Mutating an antibody against a bacterial DNA polymerase beta domain

The starting design was an antibody Fv, a pair of heavy-chain and light-chain variable domains, modelled against the DNA polymerase beta domain region of a bacterial protein. It sat over a short target loop between two helices, with the light chain also reaching nearby strands. Every structure and outcome described here was computed, by predicting the complex and assessing its interface, and none was measured.

Target sequence: MNLPELTPAQKRLVEELCRRHFVRRLALFGSFARGEGREGSDVDLLVSFLEDREPGLLGLMALQEDLGEAFGRTVDLHTPEDLSRFFRDRVVREAVDLLGLVLR

Starting design: VH: QVQLQQSGTELKKPGASVKISCKATGYTFTGDYVEWIKQRPGHGLEWIGEINLDDGSTNYNENFKGKATFTANTSSNTVYMQLSSLTSEDSAVYYCARSSGDDPGFYWGQGTLVTVSA VL: DIVMTQSQKFMSTSVGDRVSVTCKASQNIYQELAWYQEKPGQSPKTLIYSASNRASGVPDRFTGSASGTDFTLTITNVQSEDLAEYFCQQLAYYPSTFGGGTKLEIK

In silico complex, binder last:
């Protein structure tokens, strides 16, 4: 299954979180990006930040938790640097940009 | 065909250091990484880290920071791993490995036995 | 670090049989898993990459599959030359980690 569409309220929350945390890109990957998601599947997100605005570990965990509330699902939030080089290139190629979809 | 040839067996005393070489033959990779792996008898395999041959950048497993140091001589297609302050826990077979652009599987060197004993 | 568990340390089989070697990841590693074969006296050889893709020159009797965090290497029509230790490696996150290995004996 594809990722269920967010309500207008959820979209506004994601937009505000992205602005507040200086998010440059937010993209979906993993099972939902491939259309293979299940009701209990986590939402796997790739995030990047504006130059020199990357949060520390606690800030990243806080953003992950807040995005989970916005999506109504567990969110696994990753930066490209978190991934091994073997996996990173595949993830970057398959990721679906969510910022354009959320920010209508 | 890529072949990785490692330097020979090393017998060392505690506190010494050792430098293991890994030379690629057959053809020259571009944009390649070299991985280093430790295999102790009965303890399986540990990833030590990797070096990027294009820019010399390294990524070490935290357990090997301060223990292992990677360097490269790109003109000779050779990478090196130095192990410092050797202890008996460093006695192992050490492998280098590379991937090729067309086949993402690793091509492994033949291994280098390091034995540390008083 | 991600723990890769191969619960079967030793397996015994006969020529012509089907055998399955299992590997479990302690968290989601997606499809970033490789299988290796280490024959006695030889360095490891890649069998499977990305969980299910056979490396070049690997016979089609070797098959990789995944379900969640459970990964399986299946060998059909086992041959005497399949006497080896088989181990998995996760390649999703740093540091890369290996399973403890499974020694396959052929009767």
């Amino acid at each position: 299954m594809n990722l269920p569409e967010l309500t207008p309220a959820q979209k506004r929350l994601v937009e505000e979180l992205c602005r507040r945390h200086f998010v440059r890109r937010l993209a979906l990957f993993g099972s939902f990006a491939r259309g293979e998601g299940r009701e209990g599947s986590d939402v796997d997100l790739l995030v990047s930040f504006l130059e020199d605005r990357e949060p520390g570990l606690l800030g990243l965990m806080a953003l992950q938790e807040d995005l989970g509330e916005a999506f109504g699902r567990t969110v696994d939030l990753h930066t490209p640097e978190d991934l091994s080089r073997f996996f990173r290139d595949r993830v970057v190629r398959e990721a679906v940009d969510l910022l354009g979809l959320v920010l209508r | 065909q890529v072949q990785l040839q490692q330097s020979g067996t090393e017998l060392k005393k505690p506190g010494a250091s050792v430098k293991i070489s890994c030379k690629a033959t057959g053809y020259t990779f571009t944009g390649d990484y070299v991985e280093w792996i430790k295999q102790r008898p009965g303890h399986g395999l540990e990833w030590i880290g990797e070096i990027n041959l294009d820019d010399g950048s390294t990524n070490y497993n935290e357990n090997f920071k301060g223990k292992a140091t990677f360097t490269a001589n790109t003109s000779s297609n050779t990478v090196y791993m130095q192990l410092s302050s050797l202890t008996s826990e460093d006695s192992a077979v050490y492998y280098c490995a590379r991937s090729s652009g067309d086949d993402p599987g690793f091509y492994w060197g033949q291994g280098t036995l390091v034995t540390v004993s008083a | 670090d991600i723990v890769m568990t191969q619960s079967q340390k030793f397996m015994s089989t006969s020529v012509g049989d089907r055998v399955s070697v299992t590997c479990k990841a302690s968290q989601n590693i997606y499809q970033e898993l490789a299988w290796y074969q280490e024959k006695p006296g030889q360095s490891p050889k890649t069998l499977i990459y990305s969980a299910s893709n056979r490396a070049s020159g690997v016979p089609d009797r070797f098959t990789g599959s995944a379900s969640g965090t459970d990964f399986t290497l299946t060998i059909t029509n086992v041959q005497s030359e399949d006497l080896a230790e088989y181990f998995c490696q996760q390649l999703a996150y740093y540091p890369s980690t290996f399973g403890g290995g499974t020694k396959l004996e052929i009767k």

Residues are numbered sequentially along each chain, without an antibody numbering scheme. In the starting model, heavy-chain E35 and E50 formed salt bridges with target R85, while heavy-chain Y33 lay against it. Target F86 met heavy-chain F106 and light-chain L91. The third light-chain binding loop, CDR-L3, ran along target L83 to F87 and hydrogen-bonded to S84 through its backbone. Light-chain E32 and S50 engaged target R90, and light-chain Y30 reached target F29, D44 and F87. This design was the first baseline, the best design so far against which a new variant was judged.

The first variant, heavy-chain D103N, made no real difference to the calculation and was not kept. Neither aspartate nor asparagine at this CDR-H3 position made lasting contact with the target, so the negative charge appeared dispensable.

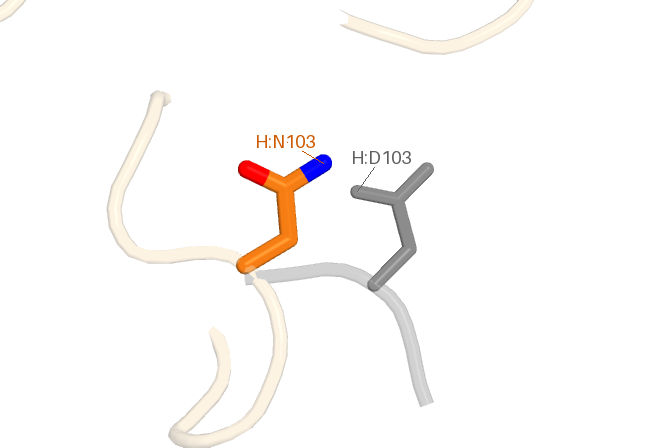
Heavy-chain D103N, with no target residue near enough to draw; close-ups show the old side chain in gray, the new one in orange and target residues in blue. Each close-up shows one of several predicted models, with close polar atoms joined by dashes; the text goes by what most predictions agree on, which may be fewer bonds.

Heavy-chain E35L+F106W was disfavored by the calculation. Leucine could not replace the glutamate's salt bridge to target R85, and tryptophan put a larger ring where phenylalanine had rested against target F86. The variant could not be placed reliably on the target, and either the lost charge or the added bulk may have been responsible.

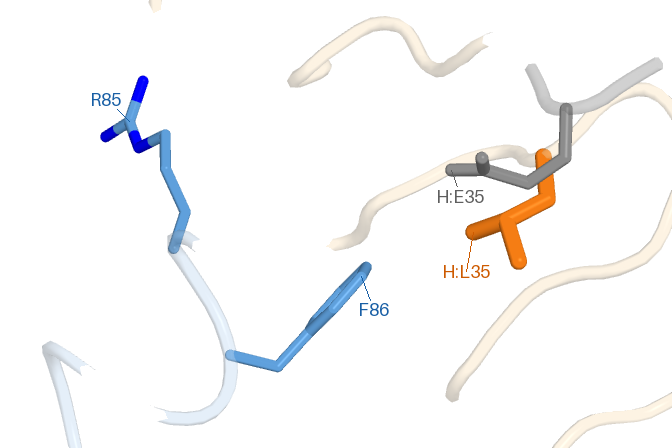
Heavy-chain E35L beside target R85 and F86.

Next came heavy-chain S99G + light-chain L91I, which the calculation disfavored. The serine had only grazed target R85, whereas the leucine had touched target F86 and hydrogen-bonded to S84 through its backbone. Glycine might loosen CDR-H3, and isoleucine, which branches closer to the backbone, might disturb CDR-L3. With no dependable model of the complex, both ideas remained guesses.

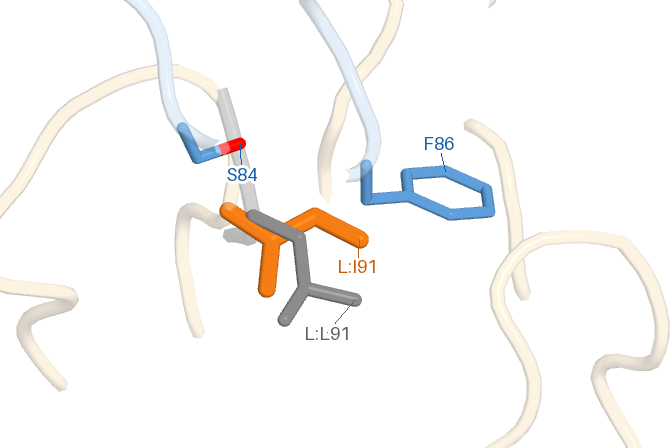
Light-chain L91I with target S84 and F86.

Heavy-chain Y33K + light-chain S50Y came out level with the baseline, which stayed in place. The new tyrosine kept a hydrogen bond to target R90 and also lay against it, while the lysine contacted target F86 instead of R85. That arginine left heavy-chain E35 and E50 for a salt bridge with heavy-chain D54 and contact with N52, and heavy-chain F106 lost target F86. The gains and losses apparently cancelled.

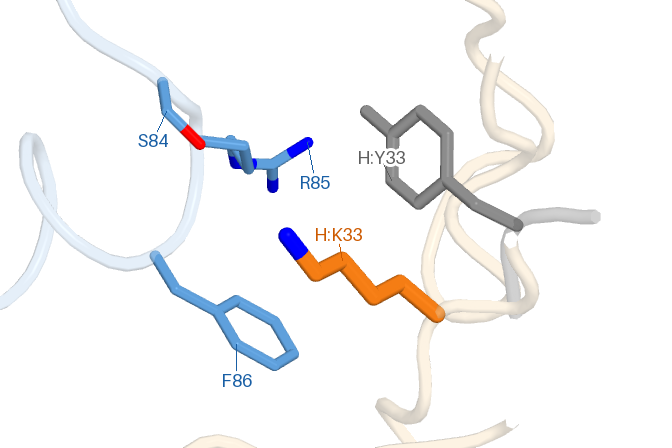
Heavy-chain Y33K near target S84, R85 and F86.

The light-chain pair S50D+A92W was disfavored, and its position on the target was uncertain. Aspartate might seem a natural partner for target R90, to which the serine had hydrogen-bonded. However, the alanine had sat against target F87 with its backbone bonded to target S84, an arrangement that may leave little room for tryptophan. The effects of the two mutations could not be separated.

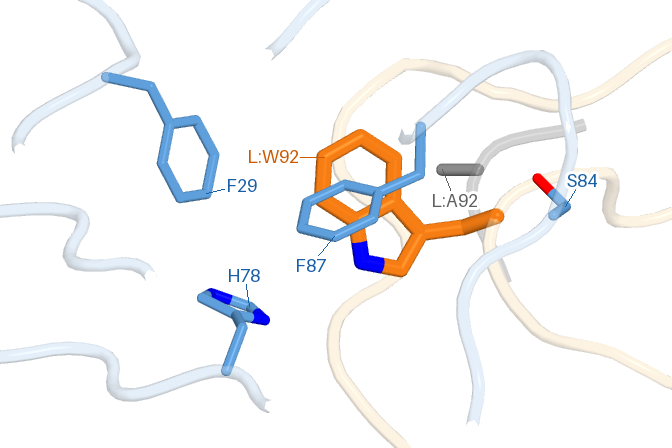
Light-chain A92W among target F29, H78, S84 and F87.

Heavy-chain Y33T + light-chain E32S also fared worse in the calculation. The tyrosine had covered target R85, and the glutamate had touched target F87 while forming a salt bridge with R90. No trustworthy pose emerged, but these shorter, neutral replacements would be expected to give up both reach and charge pairing.

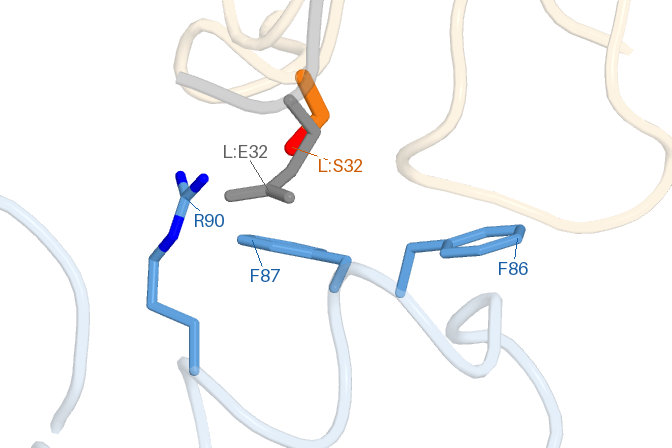
Light-chain E32S with target F86, F87 and R90.

On its own, light-chain Y30L was disfavored. The tyrosine had nestled against target F29, D44 and F87 and hydrogen-bonded to D44, whereas the leucine variant had no reliable placement. Hydrophobicity alone seemed insufficient at a site that may prefer a flat ring with some polarity.

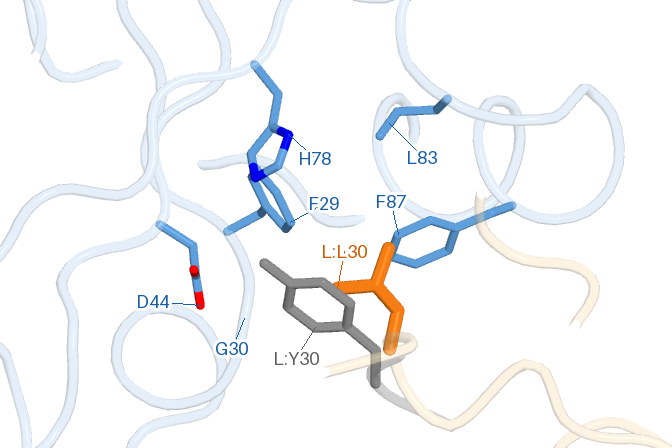
Light-chain Y30L laid onto the earlier design's pose, near target F29, D44, H78 and F87.

Heavy-chain D103N + light-chain Y93F was favored by the calculation and became the baseline. The asparagine still had no steady target partner. The phenylalanine kept the tyrosine's contacts with target H78 and L83 and added D82 and F87. Elsewhere, heavy-chain P104 met target F86, and backbone hydrogen bonds appeared from light-chain Y30 to target R90 and from light-chain Y94 to target D82, although light-chain S50 lost its bond to target R90.

Because heavy-chain D103N alone had changed little, light-chain Y93F probably supplied the gain. Removing the hydroxyl may have let the ring settle more closely into a largely hydrophobic patch.

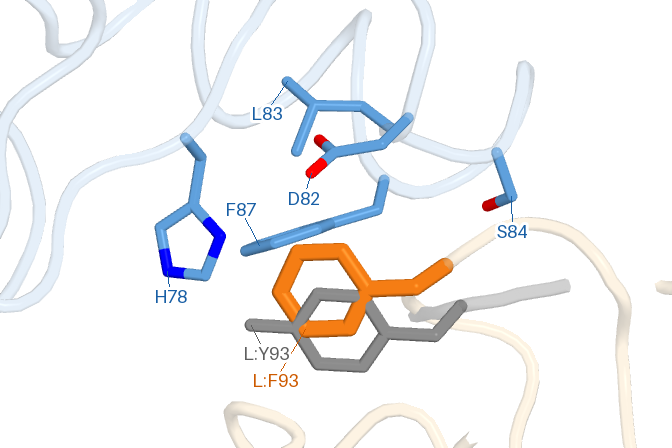
Light-chain Y93F with target H78, D82, L83, S84 and F87.

From that baseline, light-chain Y30H+F93T was strongly disfavored. Histidine shortened the side chain facing target F29, D44 and F87, and threonine removed the ring that had lain across target H78, D82, L83 and F87. Losing that broad surface was a plausible cost, but the complex was too uncertain to inspect, and this pair alone could not assign blame.

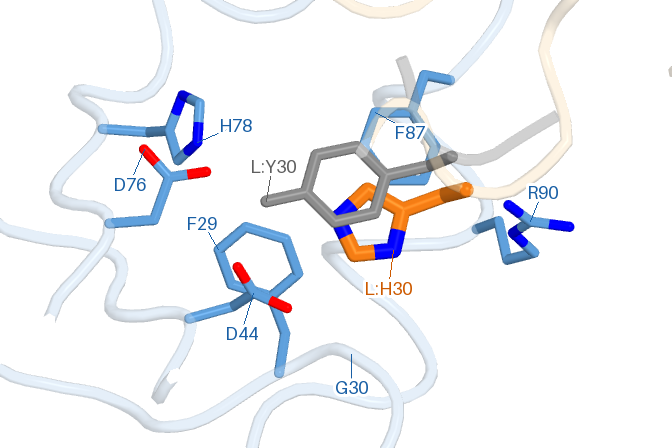
Light-chain Y30H near target F29, D44, H78, F87 and R90.

Heavy-chain V34T + light-chain Y30H was favored, and both mutations were carried forward. Heavy-chain position 34 had no stable target contact before or after. The histidine preserved the packing against target F29, D44 and F87 and the backbone hydrogen bond to R90, but lacked the tyrosine's hydrogen bond to D44. These contacts did not explain the gain. They did show that histidine could fit, which pointed toward light-chain F93T as the likelier problem in the previous variant.

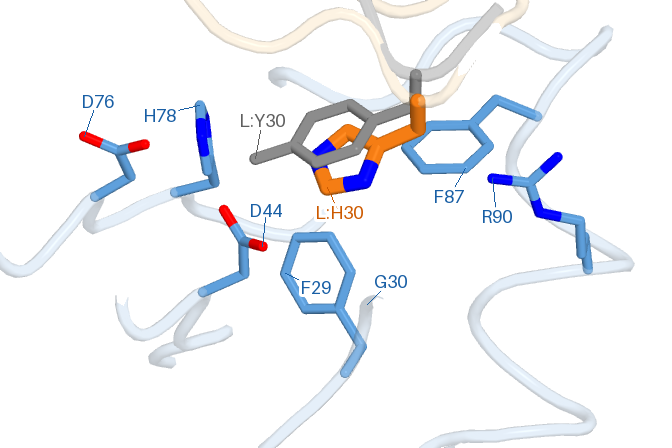
Light-chain Y30H surrounded by target F29, D44, D76, H78, F87 and R90.

With heavy-chain E50N + light-chain Y94S, the computed result fell far below the baseline. The asparagine only brushed target R85, where glutamate had formed a salt bridge. The serine retained the backbone bond to target D82 but lost the tyrosine's packing on L83 and S84 and its hydrogen bond to the R85 backbone. A new contact between heavy-chain E35 and target F86 evidently could not compensate, though each mutation's share of the loss was unknown.

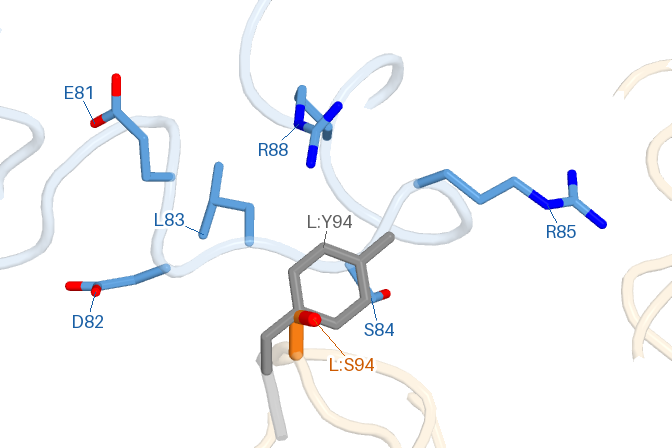
Light-chain Y94S alongside target D82, L83, S84 and R85.

Heavy-chain Y33G + light-chain E32P was heavily disfavored and gave no credible placement. Glycine removed the side chain that had rested on target R85. Proline removed the acid that had touched target F87 and paired with R90, and may also have strained CDR-L1. As with threonine and serine earlier, these positions changed together, so either could have mattered more.

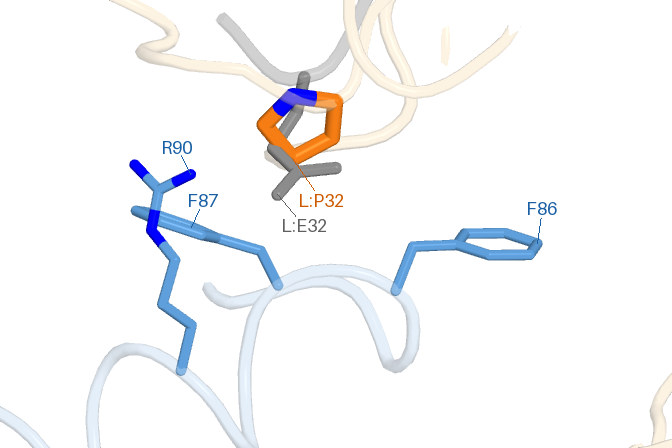
Light-chain E32P overlaid on the earlier design's pose, with target F86, F87 and R90.

Heavy-chain Y33R + light-chain L91M was disfavored by the calculation. The methionine kept the backbone bond to target S84 but lost the leucine's contact with F86. The new arginine, like lysine before it, lay against target F86, and target R85 again left heavy-chain E35 and E50, this time for heavy-chain N52, D55 and S57. A positive charge at heavy-chain position 33 may push the target arginine away. A similar shift had been tolerated earlier, however, so it need not explain this loss.

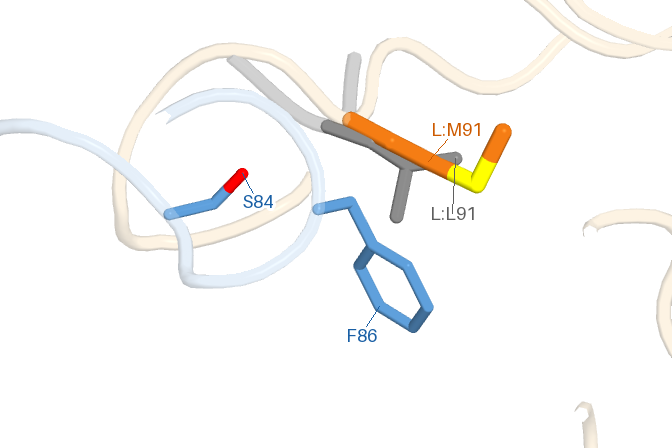
Light-chain L91M next to target S84 and F86.

The reversion light-chain H30Y was disfavored. Tyrosine kept the histidine's contacts and even added hydrogen bonds to target D44 and H78, so the contacts offered no clear reason. Perhaps the smaller ring fitted more comfortably. This single mutation did establish that, with heavy-chain T34 present, the calculation preferred histidine.

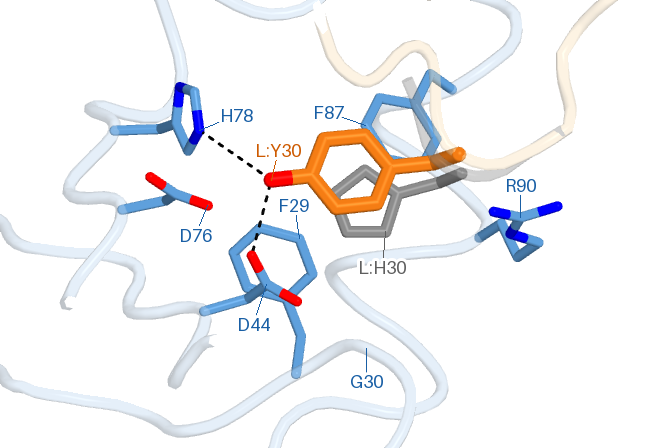
Light-chain H30Y with target F29, D44, H78, F87 and R90.

Heavy-chain N52Y + light-chain H30Y likewise fell short of the baseline. Neither residue at heavy-chain position 52 held a steady target contact, while the light-chain tyrosine regained its hydrogen bond to target D44. The result was consistent with the reversion carrying a cost that the heavy-chain mutation did not offset.

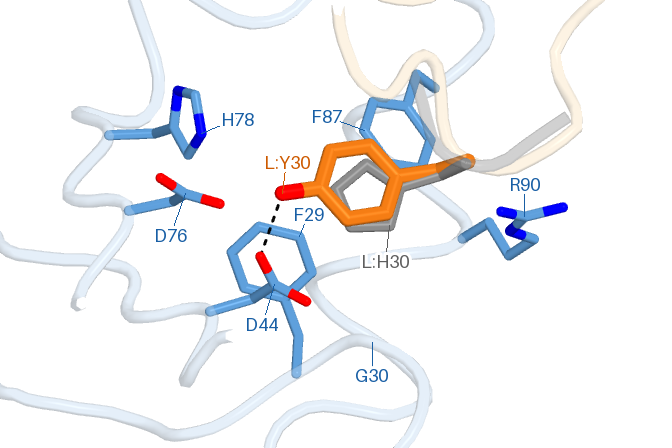
Light-chain H30Y among target F29, G30, D44, H78 and F87.

Light-chain F93I was disfavored as a single mutation. Where phenylalanine had spanned target H78, D82, L83 and F87, isoleucine reached only H78. Both side chains are hydrophobic, so the breadth of the aromatic ring was probably what this patch needed.

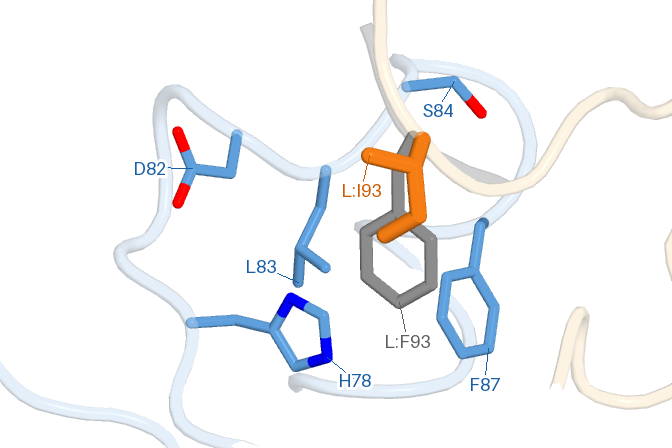
Light-chain F93I beside target H78, D82, L83, S84 and F87.

Heavy-chain G105D was favored by the calculation and was kept. Neither glycine nor aspartate made a persistent target contact, leaving the gain without a direct explanation. The position lies between heavy-chain P104 and F106, which both touched target F86, so replacing a flexible glycine may have steadied that stretch of CDR-H3.

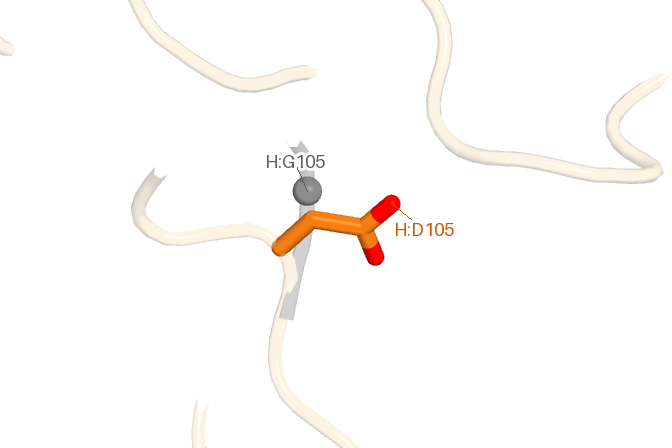
Heavy-chain G105D, with no target residue close enough to be shown.

That variant was the best design overall. It carried heavy-chain V34T+D103N+G105D and light-chain Y30H+Y93F, and the calculation favored it strongly over the start, although its interface was predicted with only moderate confidence.

Final design: VH: QVQLQQSGTELKKPGASVKISCKATGYTFTGDYTEWIKQRPGHGLEWIGEINLDDGSTNYNENFKGKATFTANTSSNTVYMQLSSLTSEDSAVYYCARSSGDNPDFYWGQGTLVTVSA VL: DIVMTQSQKFMSTSVGDRVSVTCKASQNIHQELAWYQEKPGQSPKTLIYSASNRASGVPDRFTGSASGTDFTLTITNVQSEDLAEYFCQQLAFYPSTFGGGTKLEIK

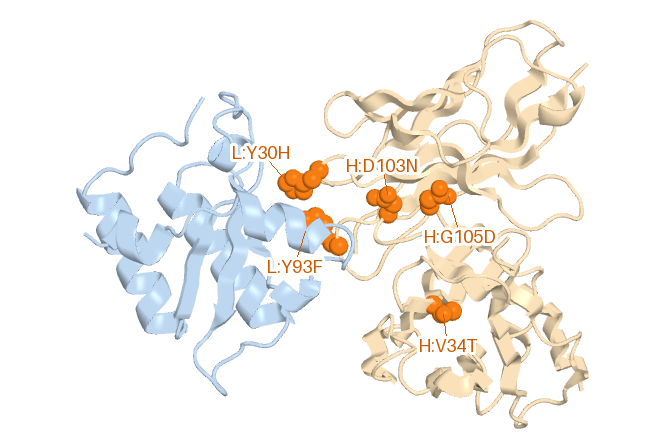
The whole final complex, with the target in pale blue, the binder in pale orange and side chains that differ from the start as orange spheres.

For this target, the predictions favor a binder that wraps the stretch from D82 to R90. Target R85 suits acids at heavy-chain positions 35 and 50 with tyrosine at 33, and target R90 suits glutamate at light-chain position 32. Target F86 is best served by hydrophobic neighbors, here heavy-chain P104 and F106 and light-chain L91. Between those heavy-chain residues, aspartate is preferred to glycine despite having no steady contact of its own.

On the light chain, the predictions favor histidine over tyrosine or leucine at position 30, and phenylalanine over tyrosine or isoleucine at 93. They also support keeping a small residue at 92 and tyrosine at 94, where the CDR-L3 backbone bonds to target S84 and D82. The changes to avoid, several of them seen only in pairs, are neutralizing the acids that face the target's arginines, crowding CDR-L3, and trading interface rings for small or aliphatic side chains.